# Reading nanobody substitutions against a DUF433 protein

The target is a DUF433 domain-containing protein from Gammaproteobacteria, possibly one domain of it: MQEDQLLKRITVDPAMFGGKPIIRGRRLAVEHVLGMLAAGDDIETLLEGYPWLQREDVLACLAHAHAPSQPANSNPTPNASESNPWK

The starting nanobody, numbered sequentially like the target, was: EVQLVESGGGLVQAGGSLRLSCAASGFTVSKAVSYWYRQAPGKEREWVAAILKKGETLYADSVKGRFTISRDNSKNTVYLQMNSLKPEDTAVYYCNVVIAISGGGFDSYWGQGTQVTVSS

Structure prediction before any mutation:
Amino acid sequence: MQEDQLLKRITVDPAMFGGKPIIRGRRLAVEHVLGMLAAGDDIETLLEGYPWLQREDVLACLAHAHAPSQPANSNPTPNASESNPWK
Amino acid sequence: EVQLVESGGGLVQAGGSLRLSCAASGFTVSKAVSYWYRQAPGKEREWVAAILKKGETLYADSVKGRFTISRDNSKNTVYLQMNSLKPEDTAVYYCNVVIAISGGGFDSYWGQGTQVTVSS
């Protein structure tokens, strides 16, 4: 699937998570997916926890999210409280 | 302190191969999710590959079957084996690692990049 078709899965709703990128208008942000992967979940675990979620949605998060805002040894902006959505 | 140093880039003819390395210090690569991204001149950064904490690998369609991400925990290093290279693979390649932190968040770290140039 081409990257630009994947990126269409990422949407913004000002009423959700302060306008952060979300998946197809649902209450799950790109950063929440990244956080779950960082915590050790694999794709299958994510798909089991969110029955509406598709593998392509996870790939879209990866395609969308990782523009660097700083050099290699910079820490990212903390968003821990928002990266653990309730299932 | 966390540091990532990419190496292995260079000039290669189409059809050739390169192996990129991302040497990590300040954390253990097996406890992180590791990614490769690339950015061609005048284009936005593009995701290439991922290796998850449990070892599952993911690839962009444009590189699937040609590129392989891996890691060597004894050397604390992440690799990208690139085979069957094409001129369209020309880009700066960046290593990115994402590490869970206490309290449910994560930190993200980037290397400085290594240039790959594929001549026709």

Every structure and every effect on binding described here was predicted by computer, not measured.

## Trial 1: positions 35 and 50

When it came to p.Tyr35Ser and p.Ala50Arg, predicted binding got far worse than for the starting design, our first reference. The binder's Tyr35, in CDR1, had rested against target Leu62 and His66, while its Ala50, in CDR2, only grazed Leu62. The variant could not be placed reliably. A small polar group and a bulky charge may both be poor neighbours for that leucine.

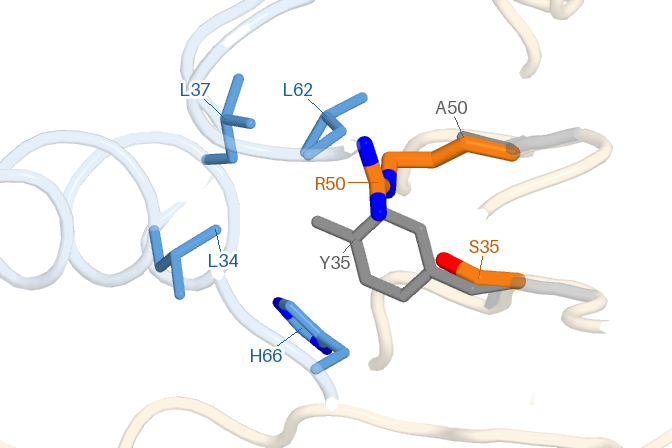
p.Tyr35Ser and p.Ala50Arg laid onto the earlier pose near target Leu62 and His66, with old side chains gray, new ones orange and target residues blue. Each close-up shows one of several predicted models, with close polar atoms joined by dashes; the description keeps to bonds found in a majority of the models.

## Trial 2: positions 53 and 56

The pair p.Lys53Arg and p.Glu56Gln was predicted to be about level with the reference. In CDR2, Arg53 kept lysine's hydrogen bond to the backbone of target Ala38 and added one to that of Ala39. Gln56 gave up a salt bridge with target Arg55, but escaped the like charge of Asp42, kept a hydrogen bond to the Ile43 backbone and formed another with Glu44.

The pose shifted, bringing binder Arg45 against target His66 and breaking binder Tyr37's hydrogen bond to it. Gains and losses may have cancelled, and the reference stayed.

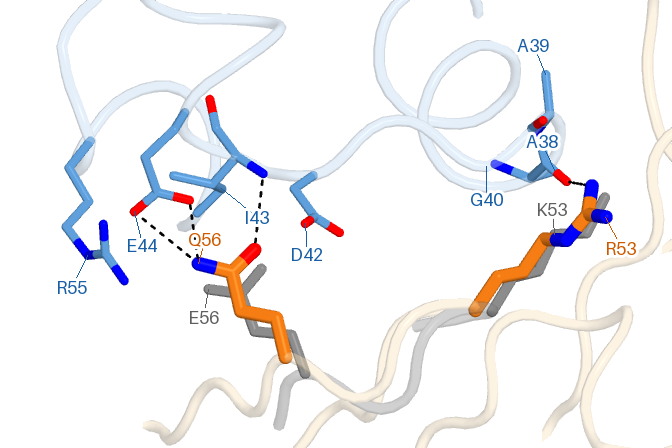
p.Lys53Arg and p.Glu56Gln with target Ala38, Ala39, Asp42, Ile43, Glu44 and Arg55.

## Trial 3: position 56

The substitution p.Glu56Ile came out as strongly affinity-reducing in the prediction. No dependable complex emerged. Isoleucine might seem a good partner for target Ile43, but its side chain can neither pair with target Arg55 nor form hydrogen bonds. Since glutamine had been tolerated alongside Arg53, polarity probably mattered more here than charge.

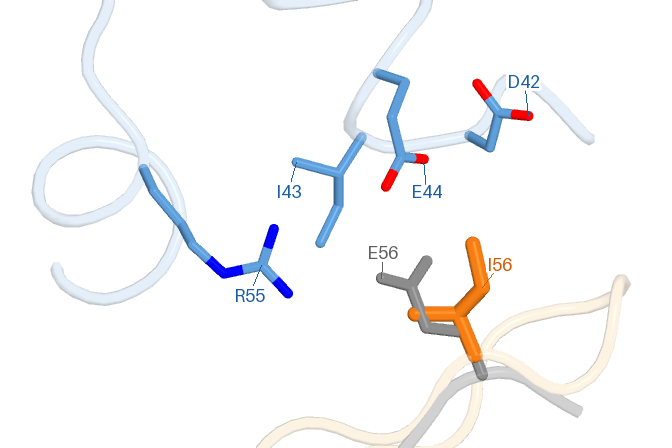
p.Glu56Ile beside target Asp42, Ile43, Glu44 and Arg55.

## Trial 4: positions 107 and 109

As for p.Asp107Glu and p.Tyr109Gly, the binder ended up with weaker predicted binding. Both sit in CDR3, where Asp107 had no stable partner and Tyr109 merely brushed target Ala72. The variant's placement was uncertain, and such sparse contacts do not explain why. Glycine may have made the loop too flexible.

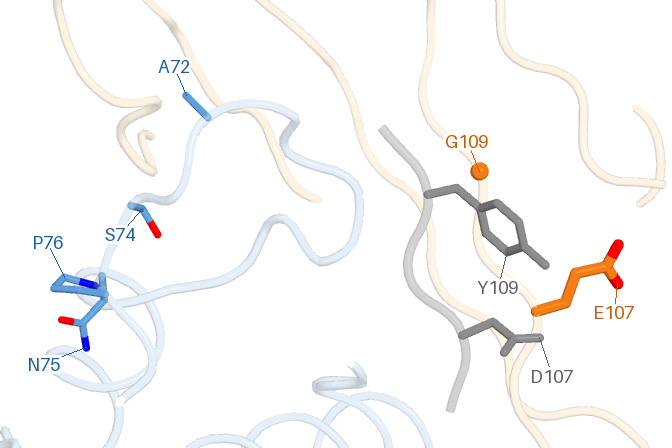
p.Asp107Glu and p.Tyr109Gly near target Ala72, Ser74, Asn75 and Pro76.

## Trial 5: positions 53 and 108

Due to p.Lys53Tyr and p.Ser108Leu, the modelled interaction was badly undermined, leaving no trustworthy pose. The binder's Lys53 had bonded to the backbone of target Ala38 and lain against Gly40; its Ser108, in CDR3, had no lasting contact. A rigid ring may suit that helix end less well than a flexible cation, though the leucine could also be responsible.

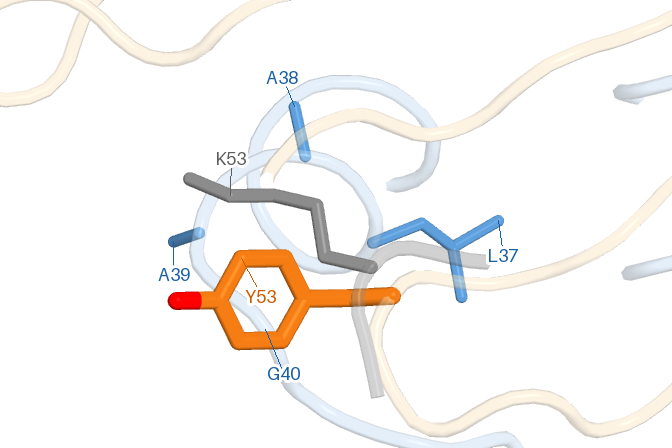
p.Lys53Tyr next to target Leu37, Ala38, Ala39 and Gly40.

## Trial 6: positions 52 and 54

With p.Leu52Pro and p.Lys54Asn, the binder was expected to bind much less tightly. In CDR2, Leu52 had leaned on target Leu37 and Asp42, and Lys54 had skimmed Gly40 and Asp42. No clear binding position remained. Proline could have distorted the loop while shrinking a hydrophobic contact, and asparagine removed a positive charge near the target's aspartate.

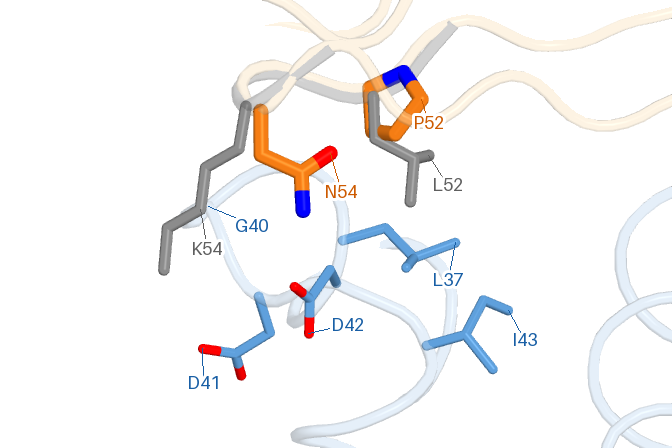
p.Leu52Pro and p.Lys54Asn laid onto the earlier pose near target Leu37, Gly40 and Asp42.

## Trial 7: positions 53 and 107

When it came to p.Lys53Arg and p.Asp107Ser, predicted binding got better, and the variant became the reference. In a shifted pose, the binder's Arg53 again hydrogen-bonded to the backbone of target Ala38 and Ala39 and lay against Ala39 and Gly40. Arginine is well suited to the exposed carbonyls at the end of a helix.

The binder's Ser107 had no steady partner, but losing a negative charge may have helped against an acidic target. Neither substitution was tested alone, so the credit cannot be divided.

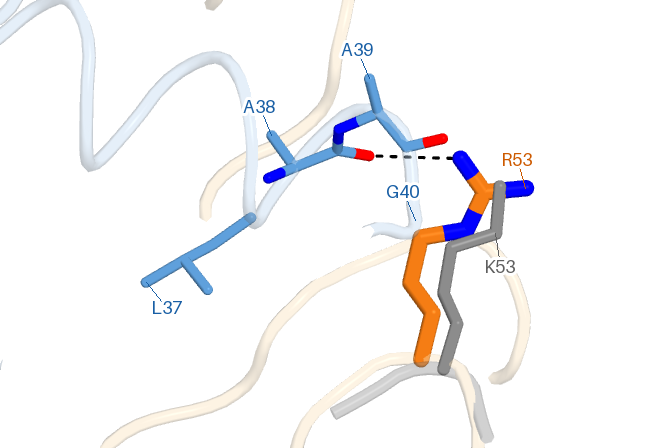
p.Lys53Arg with target Leu37, Ala38, Ala39 and Gly40.

## Trial 8: positions 33 and 108

The pair p.Val33Ile and p.Ser108Asp was predicted to bind far more loosely than the new reference, and its docking was unresolved. Val33, in CDR1, had nestled against target Leu37, where even one extra carbon might crowd the fit. Alternatively, a negative charge at binder position 108 may have been unwelcome, although the serine there had made no consistent contact.

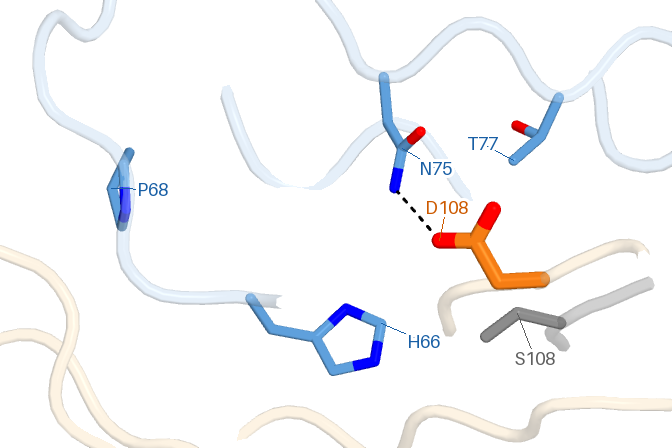
p.Ser108Asp near target His66, Pro68, Asn75 and Thr77.

## Trial 9: position 56

The substitution p.Glu56Phe came out as sharply affinity-reducing in the model. As with isoleucine, no credible complex formed. The binder's glutamate had paired with target Arg55 and bonded to the Ile43 backbone. A second, differently shaped hydrophobe faring so poorly strengthened the inference that this site prefers a polar side chain.

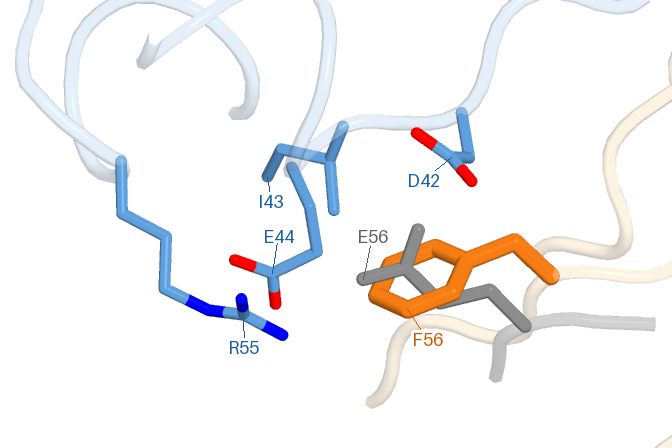
p.Glu56Phe beside target Asp42, Ile43, Glu44 and Arg55.

## Trial 10: position 58

As for p.Leu58Ile, the binder ended up binding far worse in the prediction. This CDR2 residue touched target Ile43 before and after, so the contacts do not explain the drop. The pose did move, and isoleucine's branch close to the backbone may have fitted less comfortably than leucine's more distant fork.

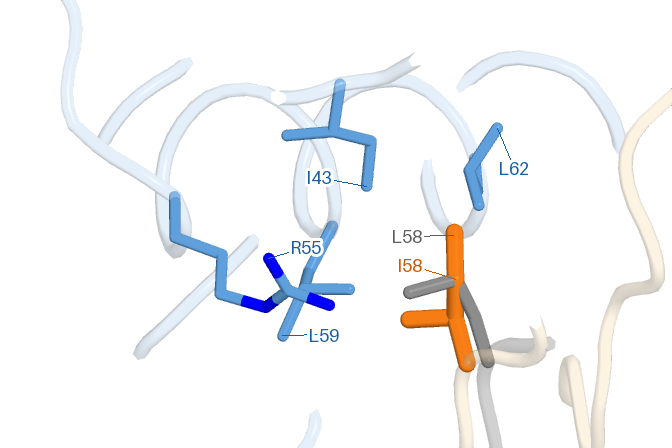
p.Leu58Ile among target Ile43, Arg55, Leu59 and Leu62.

## Trial 11: positions 35 and 53

Due to p.Tyr35Lys and p.Arg53Trp, the predicted interaction was severely weakened, with no reliable arrangement of the chains. Lysine put a charge where the binder's Tyr35 had met hydrophobic target Leu62. Tryptophan replaced the arginine that had bonded to the backbone of target Ala38 and Ala39. Either mismatch might have been enough.

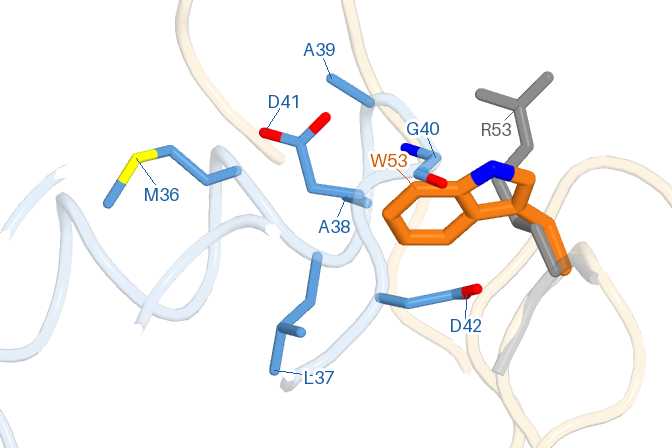
p.Arg53Trp laid onto the earlier pose near target Ala38, Ala39 and Gly40.

## Trial 12: positions 101 and 106

With p.Ile101Arg and p.Phe106Tyr, the binder was expected to bind more tightly, and both were carried into the reference. In CDR3, Tyr106 kept phenylalanine's contacts with target Glu31 and Leu34, and traded Gly35 for Pro68 and Ser69. The pose shifted, and framework Tyr94 met target Pro85.

Tyrosine keeps the ring while adding a hydroxyl, which may suit a partly polar surface. The binder's Arg101 found no regular partner, but could have contributed through long-range attraction.

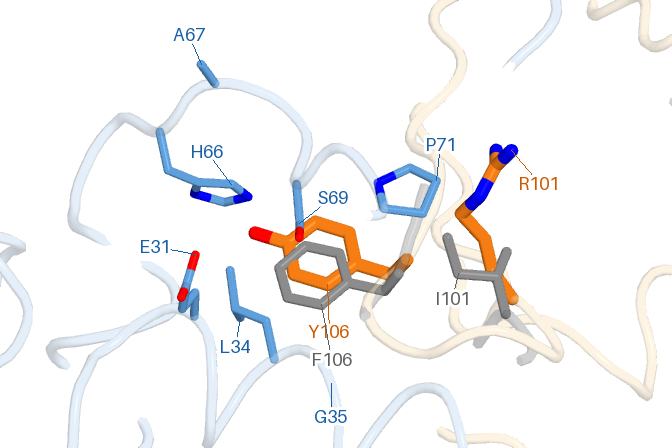
p.Ile101Arg and p.Phe106Tyr with target Glu31, Leu34, Gly35 and Ser69.

## Trial 13: positions 58 and 106

When it came to p.Leu58Val and p.Tyr106Phe, predicted binding got worse. The binder's Leu58 had by now spanned target Ile43 and Leu59, whereas the shorter valine reached only Leu59. Its Phe106 returned to target Gly35 and let go of Pro68 and Ser69. As the pose moved, binder Leu52 picked up target Ile43, while binder Trp110 lost Pro85. Either substitution could account for the decline.

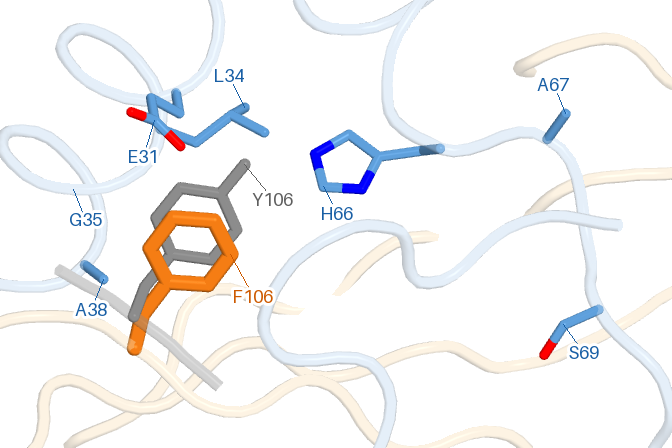
p.Tyr106Phe near target Glu31, Leu34, Gly35 and Ser69.

## Trial 14: positions 101 and 106

The pair p.Arg101Thr and p.Tyr106Phe was predicted to be looser than the reference. Neither residue at binder position 101 held a steady contact. In the altered pose, Phe106 touched only target Leu34 and Gly35, and binder Tyr94 parted from target Pro85. Both reversions to phenylalanine had lost ground, which hinted at a preference for tyrosine, but each came with another substitution.

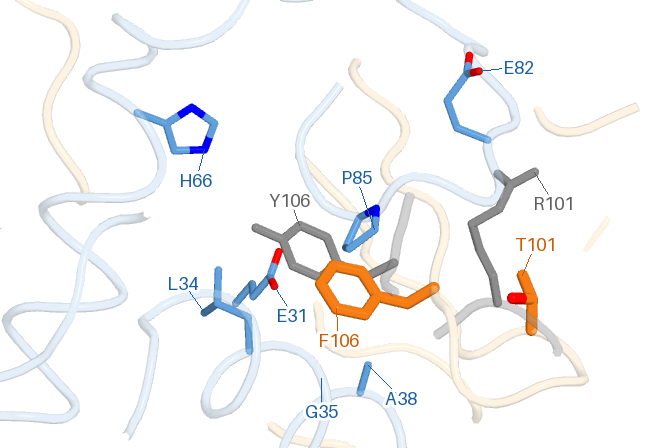
p.Arg101Thr and p.Tyr106Phe with target Glu31, Leu34, Gly35 and Pro85.

## Trial 15: position 106

The substitution p.Tyr106Ser came out as heavily affinity-reducing in the prediction. Serine lost the ring's contacts with target Glu31, Leu34, Pro68 and Ser69, and made only glancing ones with Ala38 and Trp86. The binder also shifted, its Arg45 leaving target Trp86 and its Tyr94 and Trp110 leaving Pro85. A hydroxyl alone appeared insufficient, and the ring's bulk probably anchored CDR3.

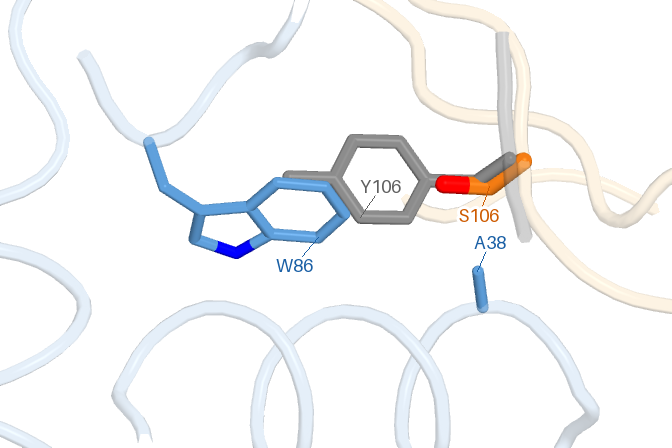
p.Tyr106Ser near target Ala38 and Trp86, with the old binder laid onto the new pose.

## Trial 16: positions 33 and 35

As for p.Val33Phe and p.Tyr35Phe, the binder ended up with much poorer predicted binding and no well-defined pose. Its Val33 had contacted target Leu37, and its Tyr35 target Leu62. Removing a hydroxyl is the milder change, so crowding at position 33 is a plausible cause, consistent with the earlier isoleucine variant but never isolated.

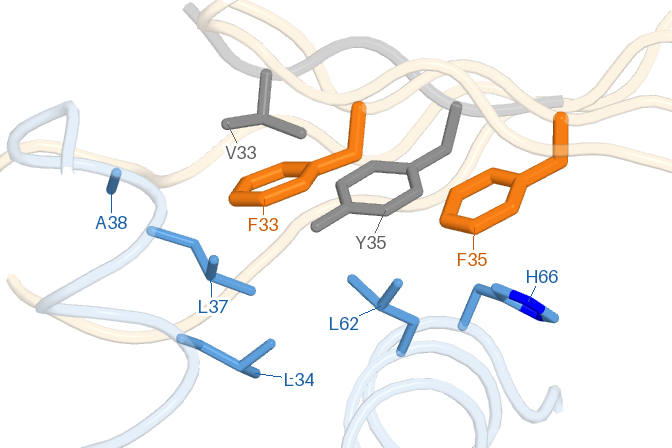
p.Val33Phe and p.Tyr35Phe facing target Leu34, Leu37, Leu62 and His66.

## Trial 17: positions 53 and 109

Due to p.Arg53Ser and p.Tyr109Thr, the computed interaction was greatly undermined, and the binder could not be positioned with any certainty. Serine is probably too short to copy Arg53's bonds to the backbone of target Ala38 and Ala39. Threonine also removed the binder ring that had come to rest against target Glu82, so the cause remained ambiguous.

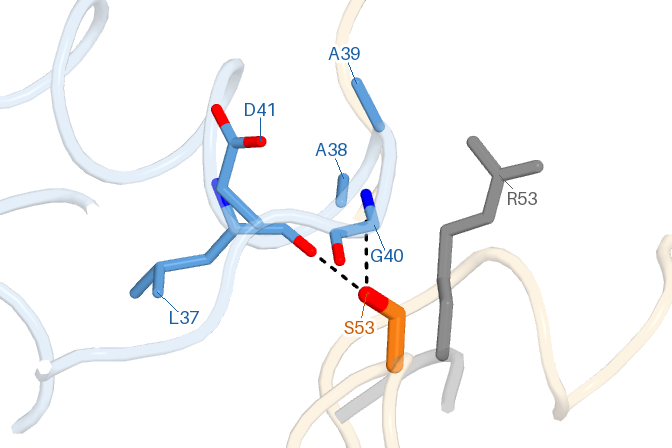
p.Arg53Ser beside target Ala38, Ala39 and Gly40.

## Trial 18: position 35

With p.Tyr35Leu, the binder was expected to bind more tightly, and the substitution was kept. Yet leucine only grazed target Leu62, where tyrosine had sat firmly. The pose shifted too, separating binder Arg45 from target Trp86, Tyr94 from target Pro85 and Tyr106 from target Pro68. These losses do not explain the gain. Perhaps a smaller, still hydrophobic residue let the surrounding surface settle better.

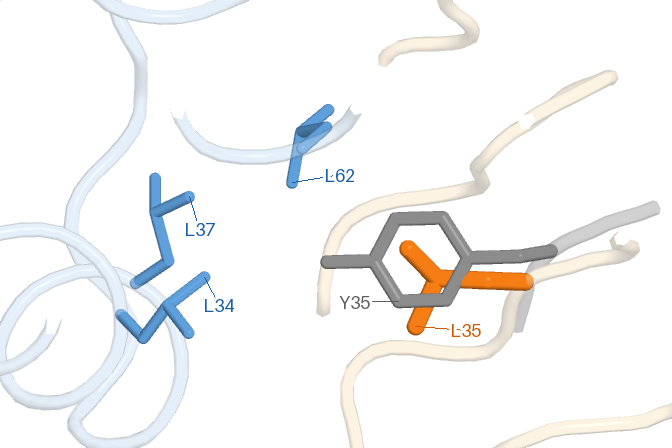
p.Tyr35Leu near target Leu34, Leu37 and Leu62.

## The resulting design

The variant from trial 18 was the best overall, with a confidently modelled interface and far better predicted binding than the start. It carried p.Tyr35Leu, p.Lys53Arg, p.Ile101Arg, p.Phe106Tyr and p.Asp107Ser.

Its sequence was: EVQLVESGGGLVQAGGSLRLSCAASGFTVSKAVSLWYRQAPGKEREWVAAILRKGETLYADSVKGRFTISRDNSKNTVYLQMNSLKPEDTAVYYCNVVIARSGGGYSSYWGQGTQVTVSS

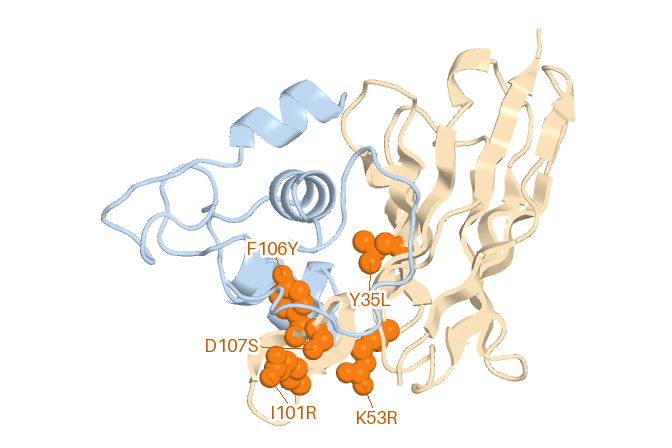
The whole final complex, with the target pale blue, the binder pale orange and side chains differing from the start as orange spheres.

## What this target wants

The predictions favored hydrophobic cover for the target's helices: binder Val33 and Leu52 on target Leu37, Ala100 on Ala38, Trp47 on Leu59, Leu62 and Ala63, and Leu58 on Ile43 and Leu59. They also favored a ring at binder position 106, probably tyrosine, over target Glu31, Leu34 and Gly35, and leucine over tyrosine at position 35.

At the polar sites, they favored a long, positive hydrogen-bond donor at binder position 53 for the backbone of target Ala38 and Ala39, and a polar residue such as glutamate at 56, near target Ile43 and Arg55. Framework residues Tyr37, Asp61 and Trp110, never varied, added contacts with target Leu62, Met1 and His66, respectively.

The clearest things to avoid, each predicted from a lone substitution, were hydrophobes at binder position 56, isoleucine at 58 and serine at 106. Paired substitutions argued more tentatively against extra bulk at 33, serine or lysine at 35, proline at 52, aromatic or short residues at 53, and replacing Ser108 or Tyr109.